# Fitting a nanobody to a winged helix-turn-helix domain

The surface this nanobody covers spans several helices, a strand and nearby loops of a winged helix-turn-helix domain-containing protein from the Terrabacteria group. It mixes positively charged side chains with polar and hydrophobic patches.

Target: MAIPDFQAFMYPFLILLKDKKEHSLQEAYSFLAEHFQLTDEEKEERLPSGKQLVYHNRIGWARTYLSKAGLLRIVRRATFVITESGQELINDPSINKLSKNDLLKYKGIQTFLKSKE

Starting nanobody: QVQLQESGGGLVQAGDSLRLSCAASGRTFLIEEVGWFRQAPGKEREFVAGIILDGGNTHYADFVKGRFTISRDNVKNTVYLQMNSLKPEDTAVYYCAADDATYDYDGNGEYDYWGQGTQVTVSS

Here is the predicted structure of the unmutated complex.
Amino acid sequence: MAIPDFQAFMYPFLILLKDKKEHSLQEAYSFLAEHFQLTDEEKEERLPSGKQLVYHNRIGWARTYLSKAGLLRIVRRATFVITESGQELINDPSINKLSKNDLLKYKGIQTFLKSKE
Amino acid sequence: QVQLQESGGGLVQAGDSLRLSCAASGRTFLIEEVGWFRQAPGKEREFVAGIILDGGNTHYADFVKGRFTISRDNVKNTVYLQMNSLKPEDTAVYYCAADDATYDYDGNGEYDYWGQGTQVTVSS
Repeated sequence: MAIPDFQAFMYPFLILLKDKKEHSLQEAYSFLAEHFQLTDEEKEERLPSGKQLVYHNRIGWARTYLSKAGLLRIVRRATFVITESGQELINDPSINKLSKNDLLKYKGIQTFLKSKE
Repeated sequence: QVQLQESGGGLVQAGDSLRLSCAASGRTFLIEEVGWFRQAPGKEREFVAGIILDGGNTHYADFVKGRFTISRDNVKNTVYLQMNSLKPEDTAVYYCAADDATYDYDGNGEYDYWGQGTQVTVSS
């Protein structure tokens, strides 16, 4: 079994936020681990550095891409709320997942990717 | 990798002001939040102020009581802590710290990157 790629976490992350209330990163870890039915072994797997759990790291990247795309807003440390754009996206019945390609149209994503070069 | 360097500390009298700077270098595009912490001798390090770089939201420890203001200059990759109405109890080493895109909030609250610290001493 493999922990999902960070892209797979993006859409369910927004679903956690659909009630338009503030949610914590700790809540996101728990919700997404349950959503993908991560095993105890998967939840204990660490990056090669040993500093961080793999699924925490991938959820963190999902949060970052969603934030750069303007689909959620970070209101204080480890706490976020869905934006109007994010709400419109999850209310669209034709959308049930997100990829990095789906986000390339957002200016914040374009700026973020250029800054990595 | 991100490097942080504080500056602006010094010796001042009670009631004076100081502005601390936290200059970031390296892969600064990874930085999402910057915080200021302080540690007095024999005490644990404590949070002072933080800023979320996207949107500019700020938050402060209760003991600040409007005396300190955190701000940023995105062009210079620098975050400032303006400290007004300084008191002897503000004497401490001040550190800036940063979280990046992948920071882990699983129970310890530790920031990913830390500066070396700058001493602030407030005499009565």

All structures and outcomes here are computed predictions, not laboratory measurements. Numbering runs sequentially along each chain, without an antibody scheme. Changes are always in the binder, and each variant is compared with the reference, the best design so far.

## 1. Phe29Tyr

Q: In CDR1, Phe29 rests against target Phe112, Ser115 and Lys116. What does Phe29Tyr do?

A: Predicted affinity is about the same, so the reference stays. Tyrosine keeps the Ser115 and Lys116 contacts but loses Phe112.

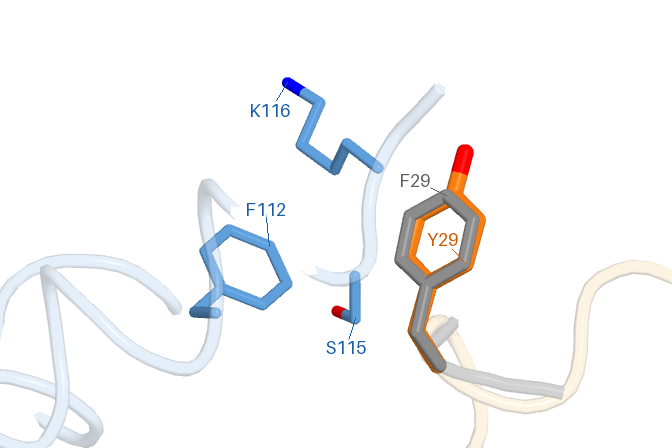
Phe29Tyr, with the old side chain gray, the new one orange, and target Phe112, Ser115 and Lys116 blue. Throughout, dashed lines are the polar contacts of just the one model drawn; some don't hold up in repeat predictions, and the text doesn't count them.

## 2. Glu32Asp

Q: Glu32 forms a salt bridge with target Arg63 and a hydrogen bond with Thr64. How does the shorter Glu32Asp fare?

A: Predicted affinity decreases. The pose is uncertain, leaving the cause open.

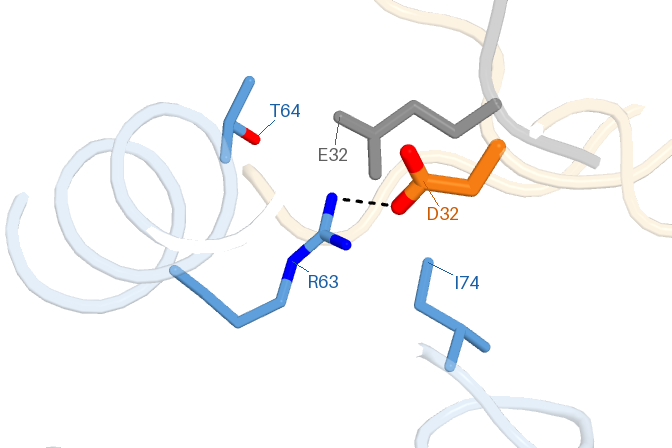
Glu32Asp beside target Arg63, Thr64 and Ile74.

## 3. Phe29Leu and Tyr111Phe

Q: Phe29 meets the target's Phe112 helix, and Tyr111 in CDR3 leans on target Arg77. What about Phe29Leu with Tyr111Phe?

A: The predicted effect is negative, with no reliable pose. Losing either the ring at 29 or the hydroxyl at 111 could matter.

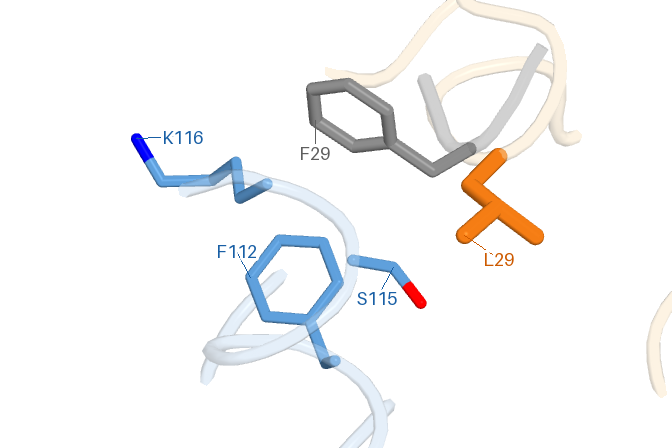
Phe29Leu near target Phe112, Ser115 and Lys116.

## 4. Gly109Leu

Q: The Gly109 backbone hydrogen-bonds to target Arg77. What happens with Gly109Leu?

A: Predicted affinity is lower and the placement unclear. The loop may need glycine's small size or flexibility.

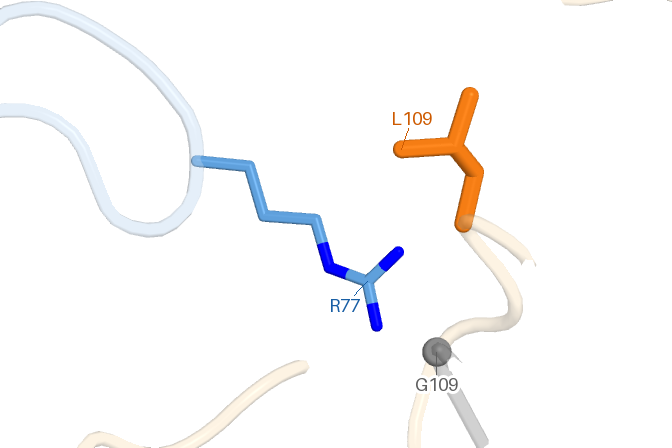
Gly109Leu beside target Arg77.

## 5. Glu32Asp, Ala101Ser and Thr102Val

Q: Glu32 pairs with target Arg63, Ala101 contacts Trp61, Arg63 and Thr64, and Thr102 contacts Gln52 and Trp61. How do Glu32Asp, Ala101Ser and Thr102Val combine?

A: Predicted affinity increases, making this the reference. Asp32 keeps the salt bridge and touches target Ile74, Ser101 hydrogen-bonds to Arg63 and Thr64, and Val102 retains threonine's contacts. Since Glu32Asp alone is unfavorable, the CDR3 pair probably helps, perhaps because serine adds a hydroxyl and nonpolar valine suits Trp61.

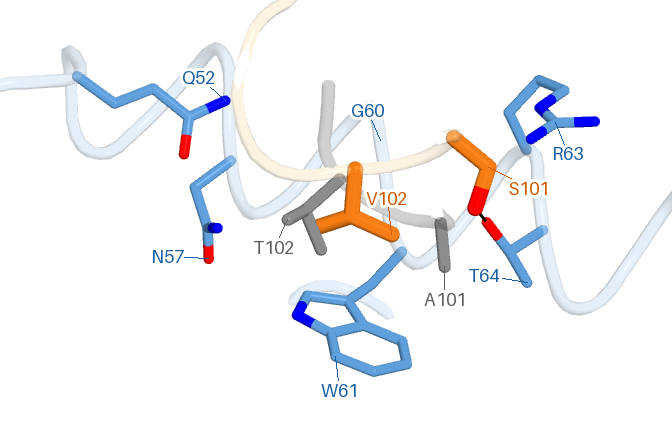
Thr102Val and Ala101Ser among target Gln52, Trp61, Arg63 and Thr64.

## 6. Asp32Gln and Ile52Trp

Q: Asp32 pairs with target Arg63, while Ile52 in CDR2 lies against target Ile74 and Arg76. What follows from Asp32Gln with Ile52Trp?

A: Predicted affinity is far lower, and no dependable pose emerges. Lost charge, added bulk or both may be responsible.

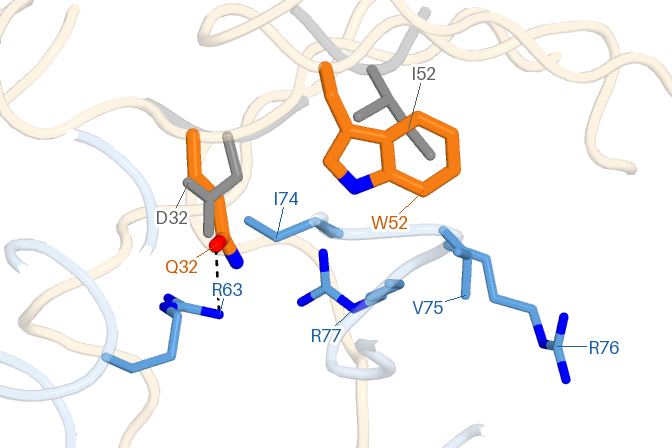
Ile52Trp and Asp32Gln near target Arg63, Ile74 and Arg76.

## 7. Ile52Glu

Q: Ile52 covers the target strand at Ile74 and Arg76. What does Ile52Glu do there?

A: The predicted effect is strongly negative. The pose is unresolved, but this spot likely prefers hydrophobic packing to an acid, despite the nearby arginine.

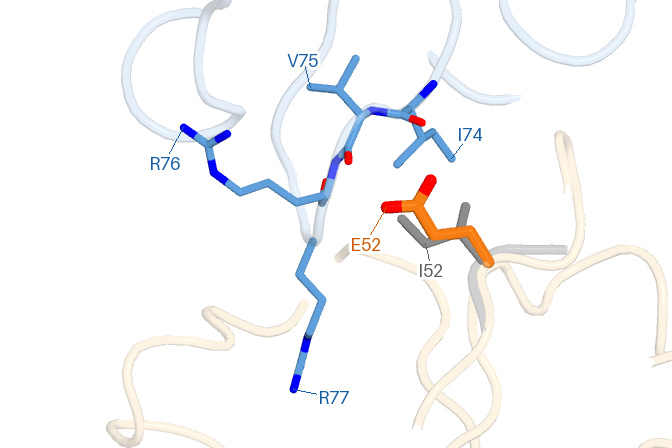
Ile52Glu laid onto the reference pose, by target Ile74, Val75, Arg76 and Arg77.

## 8. Asp32Asn

Q: Asp32 contacts target Arg63 and Ile74. How does the similarly sized but neutral Asp32Asn compare?

A: Predicted affinity decreases. Asn32 still touches Ile74, but the Arg63 salt bridge becomes a hydrogen bond, suggesting that the charge itself matters.

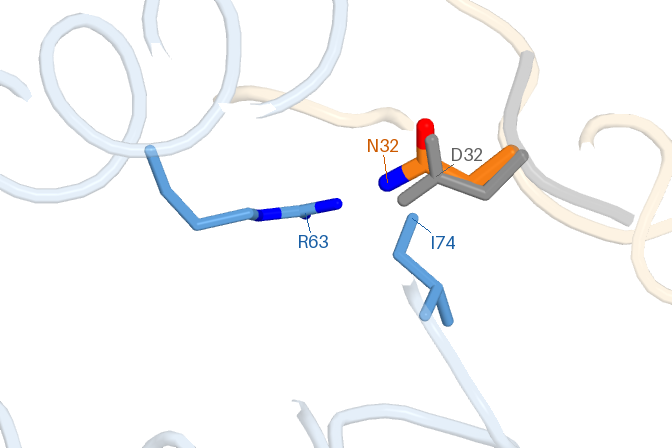
Asp32Asn beside target Arg63 and Ile74.

## 9. Arg27Asn and Glu110Trp

Q: Arg27 has no consistent target partner, and the Glu110 backbone hydrogen-bonds to target Arg77. What about Arg27Asn with Glu110Trp?

A: Predicted affinity decreases sharply. Without a trustworthy pose or separate variants, neither change can be singled out.

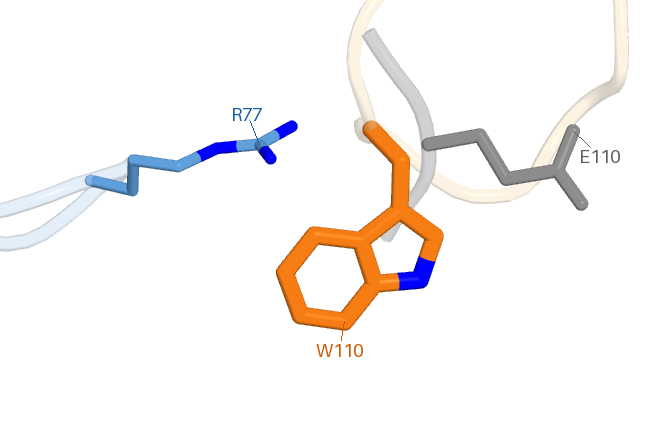
Glu110Trp laid onto the reference pose, by target Arg77.

## 10. Asp54Asn

Q: Asp54 in CDR2 only grazes target Ser67, Arg73 and Ile74. What does Asp54Asn do?

A: The predicted effect is negative. Asn54 grazes the same residues, while binder Leu30 loses target Trp61. The local contacts offer no explanation, though longer-range charge attraction may contribute.

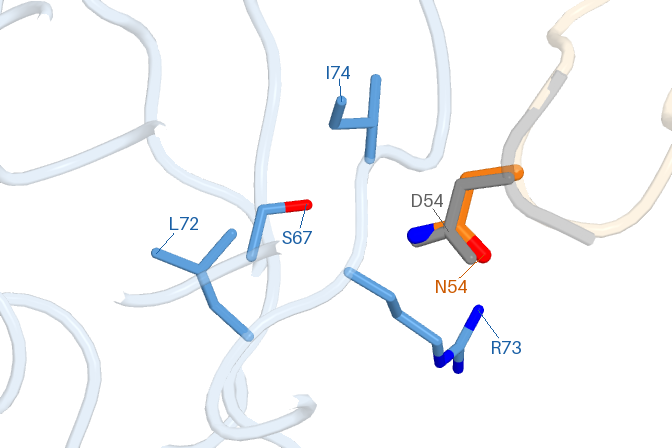
Asp54Asn near target Ser67, Arg73 and Ile74.

## 11. Asp54Asn and Gly107Glu

Q: Asp54 sits loosely by target Arg73, and Gly107 brushes target Gln26. How does Asp54Asn fare alongside Gly107Glu?

A: Predicted affinity is lower, with an uncertain pose. The new acid apparently cannot make up for the removed one.

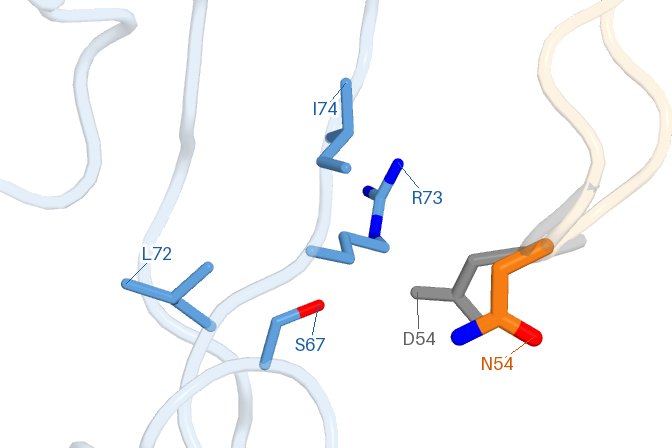
Asp54Asn with target Ser67, Leu72, Arg73 and Ile74.

## 12. Phe29Tyr and Glu110Asp

Q: Phe29 now touches target Trp61, Phe112 and Lys116, and the Glu110 backbone bonds to Arg77. What do Phe29Tyr and Glu110Asp do together?

A: Predicted affinity is higher, and both enter the reference. Tyr29 adds target Ser115, while Asp110 keeps the backbone bond. Phe29Tyr alone is neutral in the starting design, so the gain may involve Asp110, the pairing or the altered background.

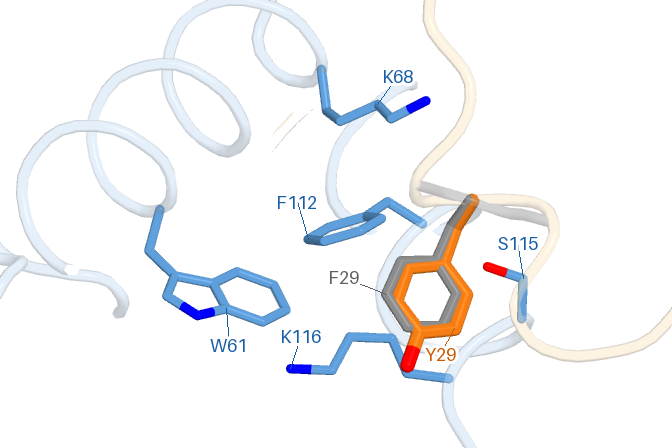
Phe29Tyr among target Trp61, Lys68, Phe112, Ser115 and Lys116.

## 13. Tyr103Leu

Q: In CDR3, Tyr103 now lies against target Leu47. What comes of Tyr103Leu?

A: The predicted effect is positive, and Leu103 is carried forward. It only skims target Leu25 and Gln52, but other contacts appear: binder Glu33 with Arg77, Ile52 with Val75, and the Ser101 backbone with Thor64. Leucine may let the wider interface settle.

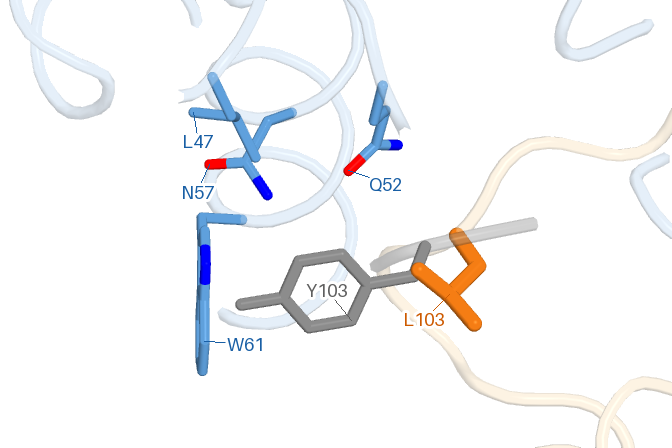
Tyr103Leu near target Leu47, Gln52, Asn57 and Trp61.

## 14. Ile52Thr, Asp104Val and Gly109Asp

Q: Ile52 covers the target strand, Asp104 hydrogen-bonds to target Tyr29, Gln52 and His56, and Gly109 bonds to Arg77. What about Ile52Thr, Asp104Val and Gly109Asp?

A: Predicted affinity is much lower. All three positions lose most or all of their contact, which probably outweighs a regained salt bridge between binder Asp54 and target Lys68.

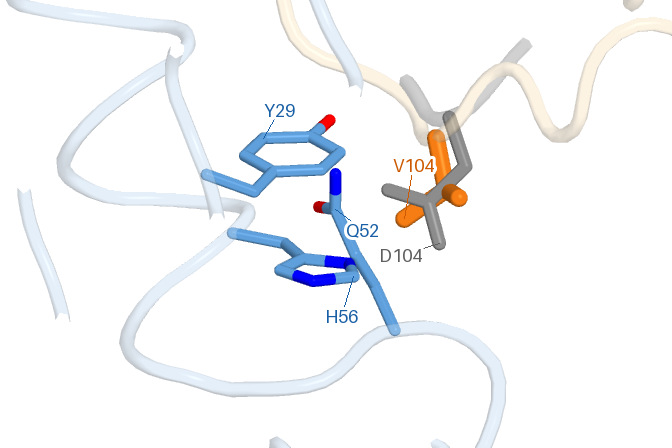
Asp104Val beside target Tyr29, Gln52 and His56.

## 15. Leu103Tyr, Asp104Pro and Asp110Glu

Q: Leu103 skims the target, Asp104 bonds to its polar patch, and Asp110 to its Arg77. How do Leu103Tyr, Asp104Pro and Asp110Glu compare?

A: Predicted affinity decreases. Tyr103 bonds to the target Lys51 backbone and Glu110 keeps Arg77, but Pro104 merely rests on target Leu25. Losing aspartate's hydrogen bonds is one plausible cause.

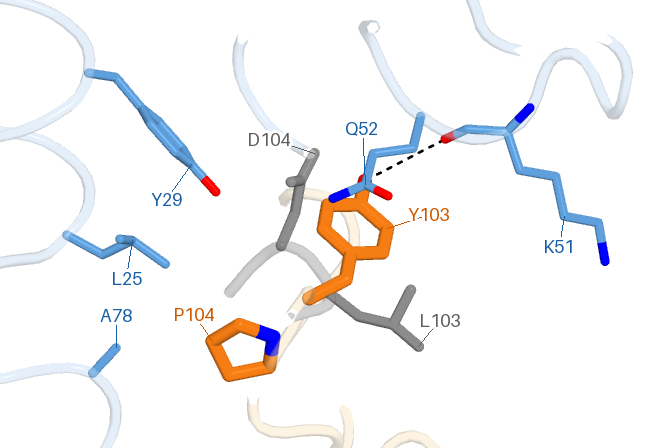
Asp104Pro and Leu103Tyr near target Leu25, Lys51 and Gln52, with the old binder laid onto the new pose.

## 16. Tyr29Phe, Ser101Ala and Val102Thr

Q: Binder Tyr29 contacts target Lys68 and the Phe112 helix, Ser101 bonds to Arg63 and Thr64, and Val102 nestles against Asn57, Gly60 and Trp61. What do Tyr29Phe, Ser101Ala and Val102Thr do?

A: The predicted effect is strongly negative, with no settled pose. These reversals undo parts of variants 5 and 12, suggesting that the trio matters without showing each residue's share.

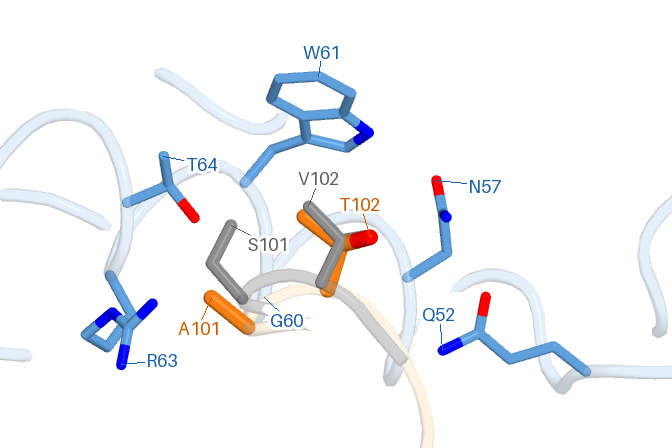
Val102Thr and Ser101Ala among target Asn57, Gly60, Trp61, Arg63 and Thr64.

## 17. Leu103Val

Q: Leu103 makes only glancing contact with target Leu25 and Gln52. What does Leu103Val do?

A: Predicted affinity decreases greatly. Val103 still brushes Gln52, but neighboring Asp104 loses its hydrogen bonds to target Tyr29 and Gln52. Valine branches close to the backbone and may reshape the loop.

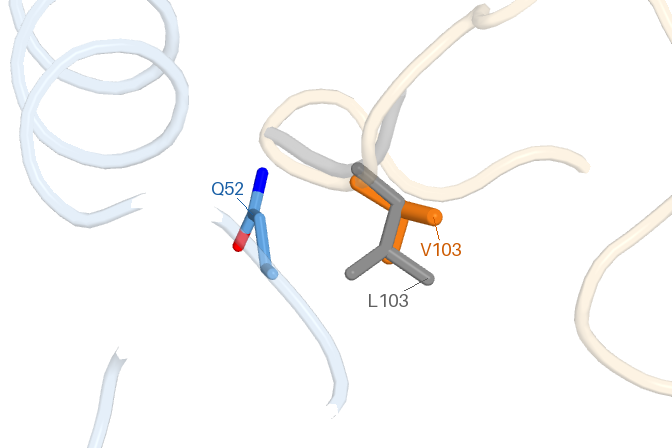
Leu103Val beside target Gln52.

## 18. Ser101Thr, Asp104Tyr and Tyr111Gln

Q: Ser101 bonds to target Arg63 and Thr64, Asp104 holds the polar patch, and Tyr111 leans on Arg77. What about Ser101Thr, Asp104Tyr and Tyr111Gln?

A: Predicted affinity is far lower. Thr101 keeps serine's bonds, but Tyr104 shifts to target Leu25 and Ala78, and Gln111 scarcely reaches Arg77. The latter two changes seem the likelier causes, though neither is isolated.

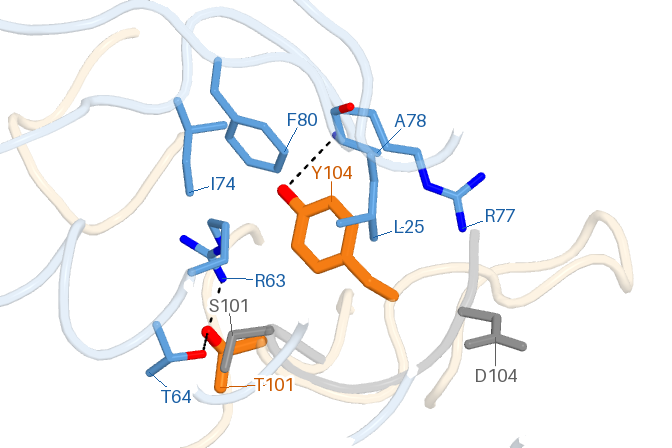
Asp104Tyr and Ser101Thr near target Leu25, Arg63, Thor64 and Ala78.

## What this target wants

The best design is variant 13, with predicted affinity far higher than at the start. It carries Phe29Tyr, Glu32Asp, Ala101Ser, Thr102Val, Tyr103Leu and Glu110Asp.

Final nanobody: QVQLQESGGGLVQAGDSLRLSCAASGRTYLIDEVGWFRQAPGKEREFVAGIILDGGNTHYADFVKGRFTISRDNVKNTVYLQMNSLKPEDTAVYYCAADDSVLDYDGNGDYDYWGQGTQVTVSS

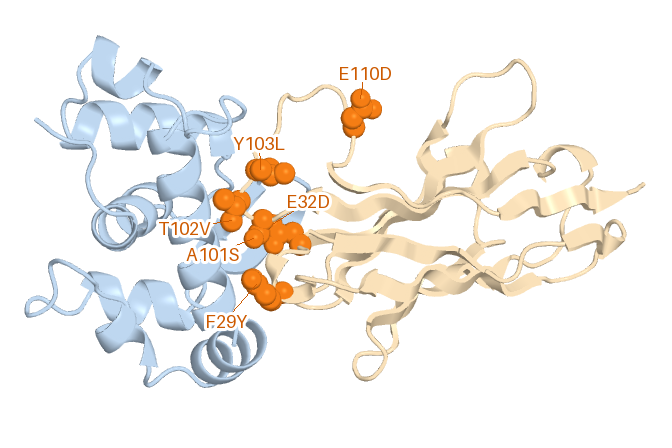
The final complex, with the target pale blue, the binder pale orange and the changed side chains as orange spheres.

The predictions favor acids facing the target's basic and polar sites: Asp32 at Arg63, Asp99 at Arg77, and Asp104 at target Tyr29, Gln52 and His56. Target Arg77 is further surrounded by binder Glu33, Tyr105, Tyr111 and the backbones of Gly109 and Asp110.

For shape, they favor an aromatic ring at binder position 29, hydrophobic Ile52 on the target strand, and small, polar Ser101 with nonpolar Val102 on the target's Trp61 helix. Leucine outperforms tyrosine and valine at 103, despite little direct contact.

They disfavor neutralizing binder Asp32 or Asp54, putting an acid at 52 and adding bulk at 109. Every variant replacing Asp104 also has lower predicted affinity, though always alongside other changes.